How can a small protein grip a helical surface where greasy leucine, valine, isoleucine and methionine side chains lie among charged and polar ones? It has to cover the nonpolar groups without crowding them or stranding a charge. That is the problem posed by this site on the bacterial regulatory protein MerR, and the starting point is a 63-residue minibinder with two helices joined by a loop.

Target sequence: MLQTEKRYYSLQIVATTLGVHPQAIRLYEREGLISSMRCGSERYYTISQIERLRVIVQLRQELGVNLAGIEVILHMRDRLQTLSQKADTSPEPGPDFKPPAKITIPIRHES

Starting binder: PAAARGGRMTRREARELLRFVRDIRRRAEAIPPGSRMSPEDRAEILRWLLRLEREHERIIEAQ

Here is the predicted structure of the unmutated complex.
């Protein structure tokens, strides 16, 4: 039985990727919409958690759904995925290379 | 509601959730072409919202 390495991304990388302030992601976690993995004082996210965050941001910012409504719709989506998938066959893109998330620090800001 | 998170869903609850999902789908359909949501993101959200609608319609019909 082979285990694939799981890729993790730092809070700062995720916030930059999604185009939101890191505090928005912290709010969503505090409200129970998403979870992170903690290592010391740092927070890390998997690809599936980033995809969940993307949905949260779209619902919140583009569709005007409040956080309570987002919780409800994500619960419904989670239930639907469990029923249709049996949670076993999610293909992950590219299992070949997985650097640590901290090594992929963004470039310095220009002046 | 808390019951929808861990238990079987009543017909009334399923109807309320279906109404909610339909409202969000209509908002997504109304997004104008110049918005911050890309056409690809809009299509993706519409696709899974429609799946949620159909699943809740099936729950209602099965009860």
């Amino acid at each position: 039985m082979l285990q694939t390495e799981k890729r993790y991304y730092s809070l700062q990388i995720v916030a930059t990727t999604l185009g939101v302030h890191p505090q928005a992601i912290r709010l969503y976690e505090r409200e129970g919409l998403i979870s992170s993995m903690r290592c010391g004082s740092e927070r890390y996210y998997t690809i599936s958690q980033i995809e969940r965050l993307r949905v949260i941001v779209q619902l919140r910012q583009e569709l005007g759904v409040n956080l309570a409504g987002i919780e409800v719709i994500l619960h419904m989506r989670d239930r639907l995925q469990t029923l249709s998938q049996k949670a076993d066959t999610s293909p992950e893109p590219g299992p070949d290379f997985k650097p640590p998330a901290k090594i992929t620090i963004p470039i310095r800001h220009e002046s | 509601p808390a019951a929808a998170r861990g238990g079987r869903m009543t017909r009334r609850e399923a109807r309320e959730l279906l109404r909610f999902v339909r409202d969000i789908r209509r908002r997504a359909e109304a997004i104008p072409p110049g918005s911050r949501m890309s056409p690809e993101d809009r299509a993706e959200i519409l696709r899974w919202l429609l799946r949620l609608e159909r699943e809740h319609e099936r729950i209602i019909e099965a009860q």

Nothing here was tested at the bench, so all structures and changes in binding are computed predictions. Each mutant is made from the best design so far and compared with it, and swaps are always in the binder.

Q: What does F20I, in the first helix, do to binding?

A: The mutant is predicted to bind much more weakly. The binder's Phe20 lies across the target's Val65, Gly69, Val72, Ile73 and Met76, whereas with isoleucine no reliable binding pose emerges. Glycine leaves room for a flat ring, and a shorter, branched side chain probably cannot cover the same patch.

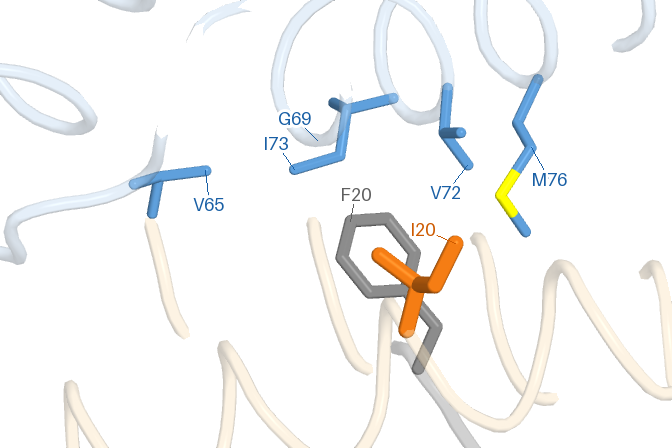
F20I beside the target's Val65, Gly69, Val72, Ile73 and Met76, with the old side chain gray, the new one orange and target residues blue. These views use one predicted model apiece and draw its polar contacts as dashes; the description keeps to bonds found in a majority of the models.

Q: How do A28I, I45Y and L52Y fare together?

A: Predicted binding is far weaker. Originally, Ala28 in the first helix touches the target's Leu63, while in the second helix Ile45 meets target Gln58 and Leu52 meets target Met76 and Leu80. The mutant has no dependable pose. Every swap adds bulk, so crowding is plausible, though none can be singled out.

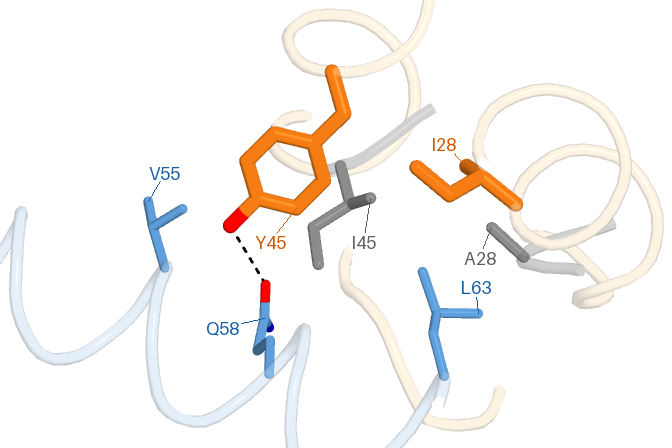
I45Y and A28I with the target's Val55, Gln58 and Leu63.

Q: What follows from L17I, V21A, L49M and L52E?

A: This mutant is predicted to bind more weakly. Around the target's Met76, Ile17 makes only a glancing contact where leucine packed, and Ala21 and His56 lose touch, although Met49 gains a hold. Glu52 keeps Met76 but gives up target Leu80. A new salt bridge from the binder's Glu55 to target Arg79 apparently cannot offset thinner packing and a charge on a greasy surface.

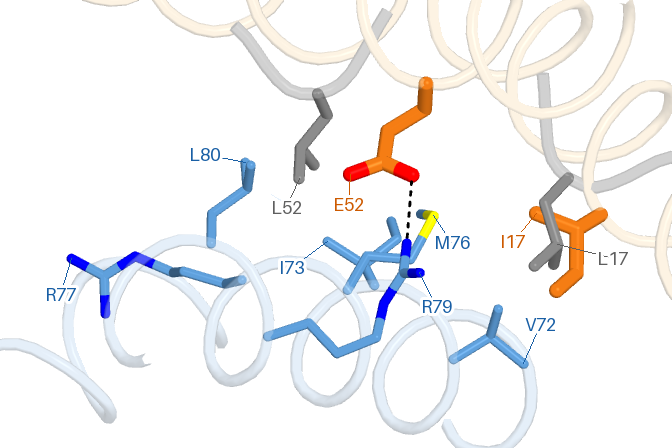
L52E and L17I near the target's Val72, Ile73, Met76, Arg77, Arg79 and Leu80.

Q: What happens with R36E, in the connecting loop?

A: The model has it binding far more weakly. The binder's Arg36 only brushes the target's Gln61 and Glu62, yet the mutant has no credible pose. Putting a negative charge in place of a positive one beside Glu62 may cause repulsion, so even a light contact can matter.

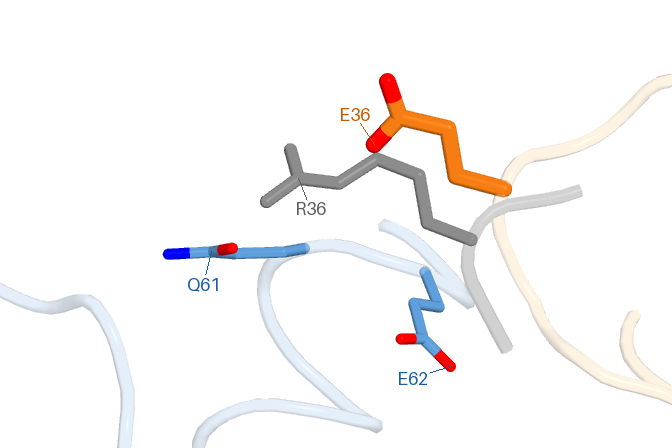
R36E next to the target's Gln61 and Glu62.

Q: What is the effect of F20T, L52Y and H56E?

A: A large drop in binding is predicted. The binder's Phe20, Leu52 and His56 all rest against the target's Met76, and their replacements leave the pose uncertain. Each swap brings a polar group to a largely nonpolar patch, and threonine also covers much less surface than phenylalanine.

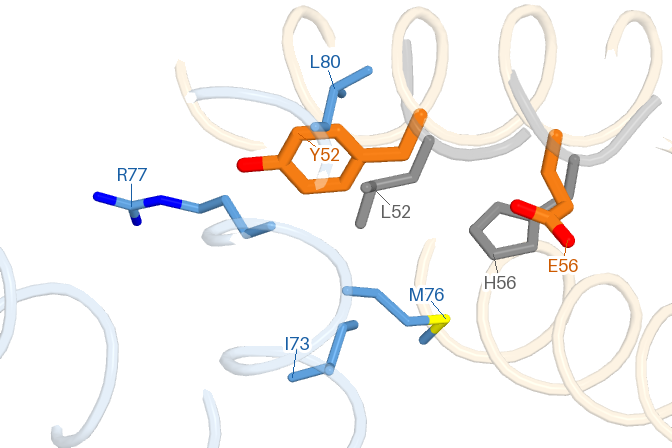
L52Y and H56E, overlaid on the earlier design's pose, with the target's Ile73, Met76, Arg77 and Leu80.

Q: Where do R5Y, F20L, W48A and H56I lead?

A: They give a mutant predicted to bind much more weakly. The binder's Arg5 has no steady contact to lose, but Phe20 covers the patch around target Gly69, Trp48 meets target Val55, Ile73 and Arg77, and His56 meets target Met76. No clear pose survives, perhaps because removing both large aromatic side chains leaves hollows.

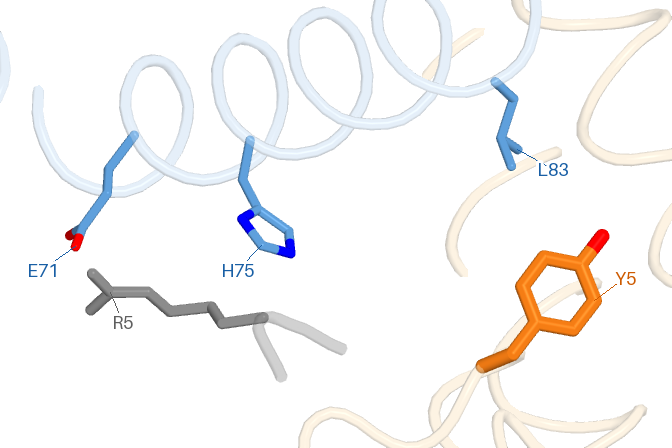
R5Y, placed on the earlier design's pose, near the target's Glu71, His75 and Leu83.

Q: How does the binder respond to F20W, R27Q and W48F?

A: It is expected to bind far more weakly. Positions 20 and 48 stay aromatic, but one ring system grows and the other shrinks. The binder's Arg27 hydrogen-bonds to the backbone of target Leu63 and Gly64, which the shorter glutamine may not reach. With no trustworthy pose, these effects cannot be separated.

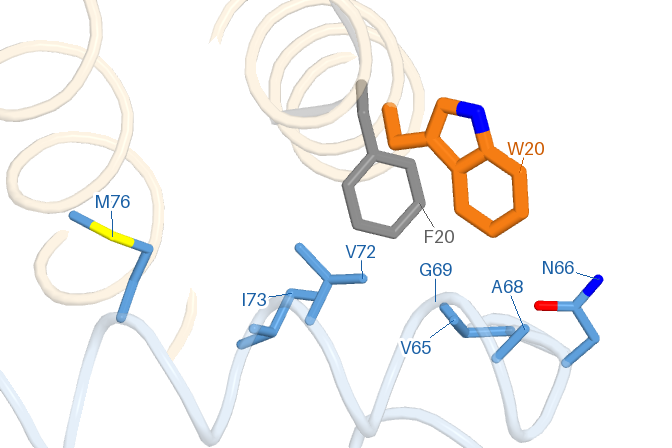
F20W among the target's Val65, Asn66, Ala68, Gly69, Val72, Ile73 and Met76.

Q: What about R5N, M37L and R51D?

A: Binding is predicted to weaken. In the binder's loop, Met37 touches the target's Gln58, Glu62 and Leu63, while leucine no longer reaches Leu63. Position 5 stays out of contact, position 51 still only grazes target Leu80, and Trp48 picks up target Leu59. Methionine's longer reach may matter, though the charge changes could too.

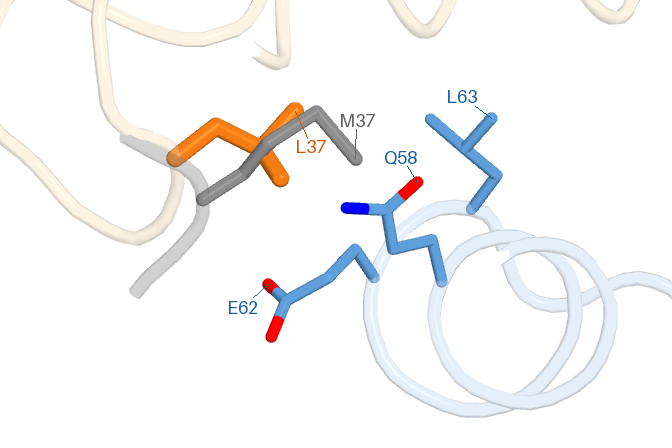
M37L with the target's Gln58, Glu62 and Leu63.

Q: What comes of L17F, I24R and R36Q?

A: The prediction is for much weaker binding. Before the swaps, Leu17 touches the target's Met76 and Ile24 sits on target Val65 and Ile73; afterwards the pose is unresolved. Burying arginine against those hydrocarbon side chains would be costly, and the loop also loses its positive charge near target Glu62.

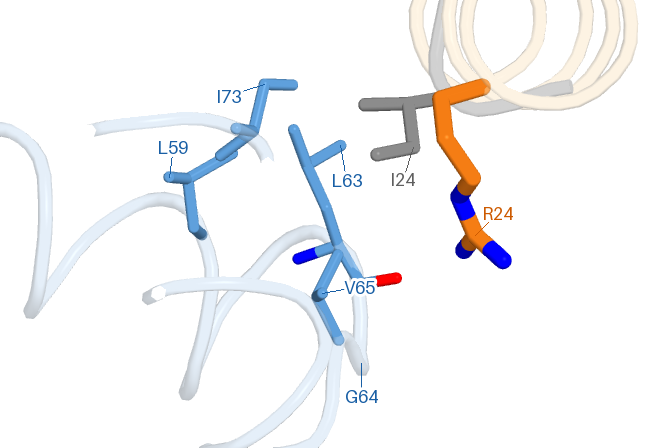
I24R, superimposed on the earlier design's pose, with the target's Leu59, Leu63, Gly64, Val65 and Ile73.

Q: How does a mutant with I24Q, R36M, L52I and E55A behave?

A: It is predicted to bind far more weakly and cannot be placed with confidence. The swaps alter Ile24 on the target's Val65 and Ile73, Arg36 near target Glu62, and Leu52 and Glu55 on target Leu80. A polar amide at the greasy position 24 is one possible cause, but no swap is isolated.

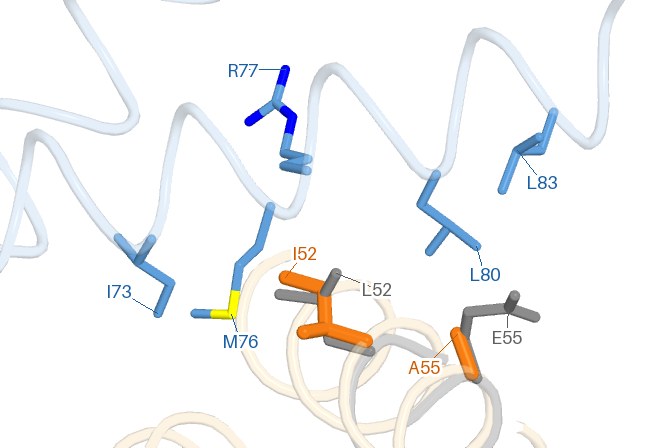
L52I and E55A, laid onto the earlier design's pose, with the target's Ile73, Met76, Arg77, Leu80 and Leu83.

Q: What do R5E, G7K, R27M and I31A do?

A: Modelled binding becomes much weaker, with no settled pose. Positions 5 and 7 start without lasting contacts, whereas Arg27 and Ile31 both lean on the target's Leu63. Methionine's side chain cannot donate arginine's hydrogen bonds to the target backbone, and alanine offers little to pack with, so this end may lose its anchor.

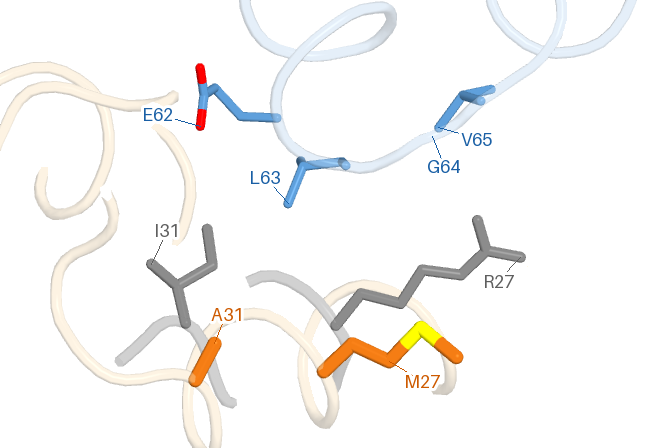
R27M and I31A, set on the earlier design's pose, beside the target's Glu62, Leu63, Gly64 and Val65.

Q: What is the result of R5G, F20H and A28L?

A: This mutant is expected to bind much more weakly, and its pose is unreliable. Histidine keeps a flat ring at position 20, but a smaller, more polar one that may suit the target's Val65 and Ile73 poorly. Leucine at 28 might also crowd target Leu63, which alanine already touches.

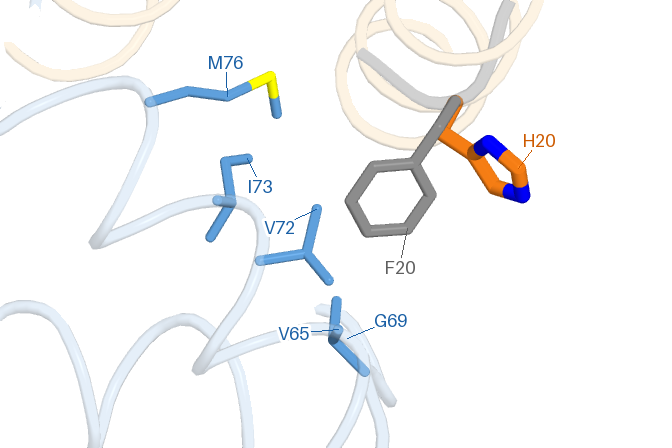
F20H, overlaid on the earlier design's pose, with the target's Val65, Gly69, Val72, Ile73 and Met76.

Q: What does W48M, in the second helix, do?

A: The mutant is predicted to bind more tightly and becomes the best design so far. Met48 touches the same target residues as tryptophan, Val55, Ile73 and Arg77, while the binder's Asp41 loses its salt bridge to target Arg54. These contacts do not explain the gain. A flexible, unbranched chain may simply fit between them more comfortably than a rigid double ring.

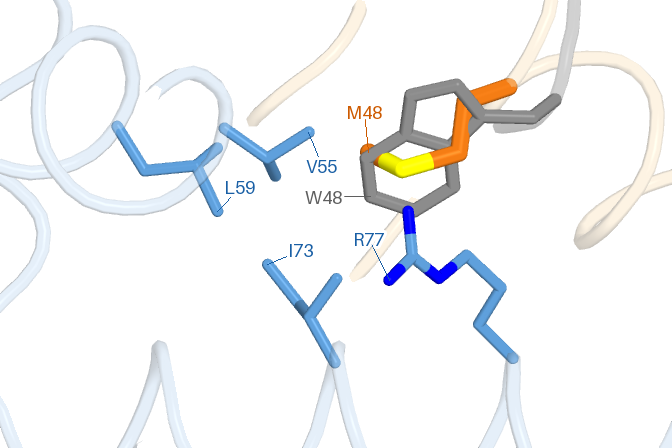
W48M with the target's Val55, Leu59, Ile73 and Arg77.

Q: With Met48 in place, how do R15E, I31L and L52I fare?

A: Tighter binding is predicted, and all three swaps are kept. Leu31 still meets the target's Leu63, Ile52 still meets target Met76 and Leu80, and position 15 remains out of contact. The binder's Val21 even loses Met76. Subtle changes of shape or overall charge could be responsible, but the contacts give no clear reason.

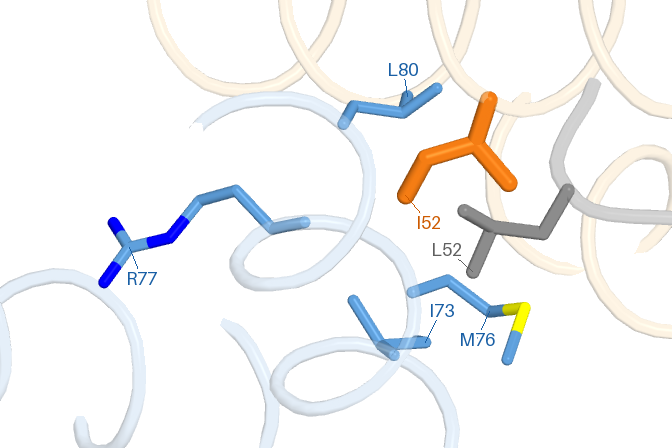
L52I beside the target's Ile73, Met76, Arg77 and Leu80.

Q: What happens on adding R36K, E44N, I45F and E55R?

A: The design is predicted to bind much more weakly. Asn44 loses the salt bridge that glutamate makes here with the target's Arg54, and Arg55, though it touches target Leu83, brings a positive charge close to target Arg79. Phe45 trades target Val55 and Gln58 for Leu59 and Leu63, while Lys36 still only skims target Glu62. The charge changes look unfavorable, and the binder's Met37, Asp41 and Met48 also shed packing.

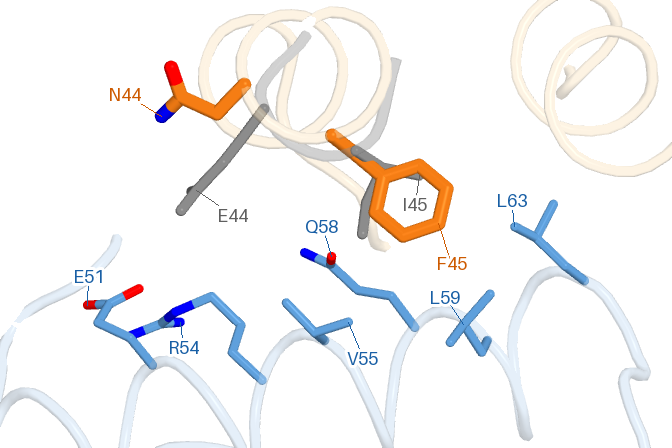
I45F and E44N with the target's Glu51, Arg54, Val55, Gln58, Leu59 and Leu63.

Q: What follows from L17A, I45M, R51A and H56L?

A: This mutant is predicted to bind more tightly, so it is carried forward. Met45 leaves the target's Val55 but keeps Gln58 and reaches Leu59 and Leu63. Leu56 offers target Met76 a fully nonpolar partner, Ala17 withdraws from it, and Ala51 barely meets target Leu80. The binder's Glu55 gains a salt bridge to target Arg79, and Pro1 touches target Val72. Together these may outweigh Met48 losing target Ile73 and Ile52 losing target Leu80, though no swap can claim the credit alone.

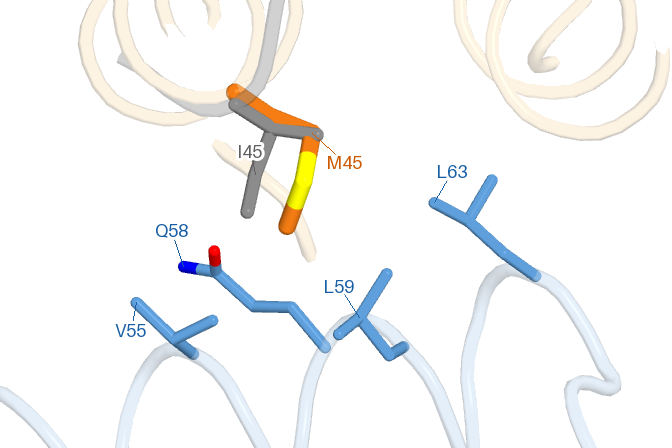
I45M with the target's Val55, Gln58, Leu59 and Leu63.

Q: How do I24M, R27Y and R36S affect this design?

A: Predicted binding is far weaker. Met24 adds contacts with the target's Ile73 and Ile105, and Tyr27 with target Ile107, but arginine's hydrogen bonds to the backbone of target Leu63 and Gly64 disappear. Ser36 bonds to target Glu62 where arginine bonded to Gln61, and the binder's Asp41 loses its bond to target Gln58. Extra greasy contact seems a poor exchange for that polar network.

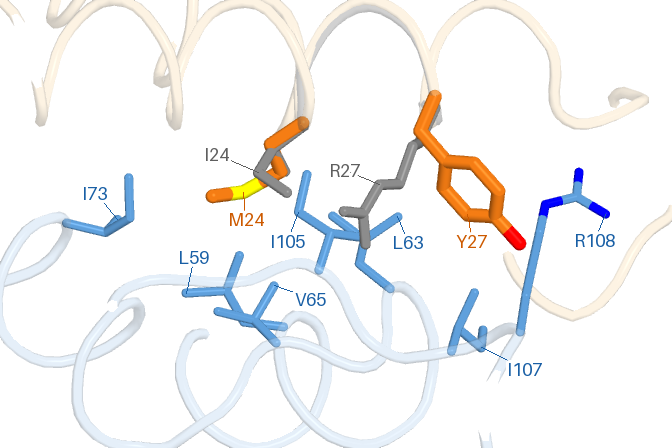
I24M and R27Y, with the old binder laid onto the new pose, near the target's Leu59, Leu63, Val65, Ile73, Ile105, Ile107 and Arg108.

Q: What does R5Q do?

A: It is predicted to bind about as tightly, and the swap is not kept. Neither arginine nor glutamine makes a steady target contact from this loop near the binder's start, which probably explains why the charge matters so little.

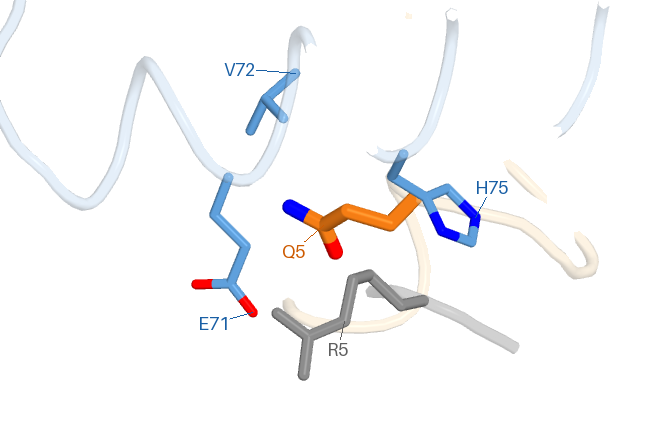
R5Q near the target's Glu71, Val72 and His75.

Q: What is the effect of R5K, F20R, R27Y and M45Q?

A: The mutant is predicted to bind more weakly. Arg20 only grazes the target's Gly69, abandoning Val65 and Ile73. Tyr27 keeps target Leu63 but lacks the backbone hydrogen bonds, and Gln45 bonds to target Gln58 but lets go of Leu59 and Leu63. Lys5 has no steady contact. A restored salt bridge from the binder's Glu44 to target Arg54 apparently cannot repay these losses.

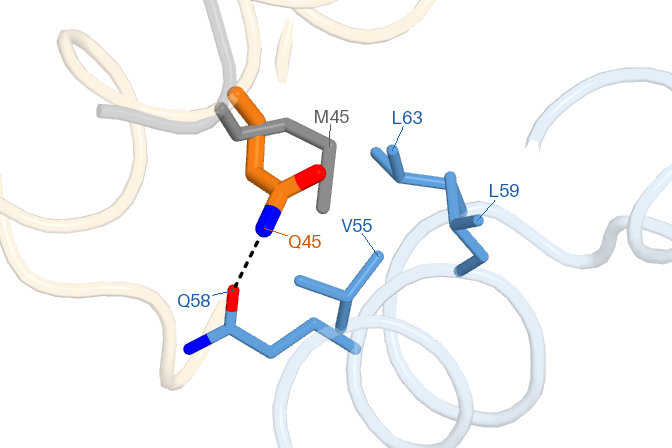
M45Q with the target's Val55, Gln58, Leu59 and Leu63.

The best design overall carries R15E, L17A, I31L, I45M, W48M, R51A, L52I and H56L. It is predicted to bind much more tightly than the starting binder, with a confidently modelled interface.

Final binder: PAAARGGRMTRREAEEALRFVRDIRRRAEALPPGSRMSPEDRAEMLRMLLAIERELERIIEAQ

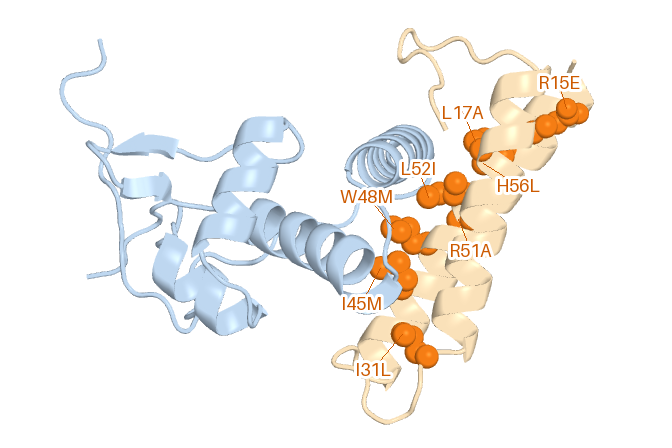
The whole final complex, with the target pale blue, the binder pale orange and side chains that differ from the start as orange spheres.

For this target, the predictions favor a nonpolar core with matched polar edges. Binder position 20 wants phenylalanine over the target's Val65, Gly69 and Ile73, and every mutant replacing it is predicted to bind more weakly. Around target Leu63, the favored set is Ile24, a small Ala28, Leu31 and the long Met37 and Met45. Flexible methionine is preferred to tryptophan at 48, while Leu49, Ile52 and Leu56 cover target Ile73 and Met76.

At the edges, the models favor Arg27 for the backbone of target Leu63 and Gly64, Arg36 beside target Gln61 and Glu62, Asp41 for target Gln58, and Glu55 facing target Arg79. They argue against polar side chains at 20 and 24, like charges near target Glu62 or Arg79, and added bulk at 28 or 52, although most of those warnings rest on swaps made in combination.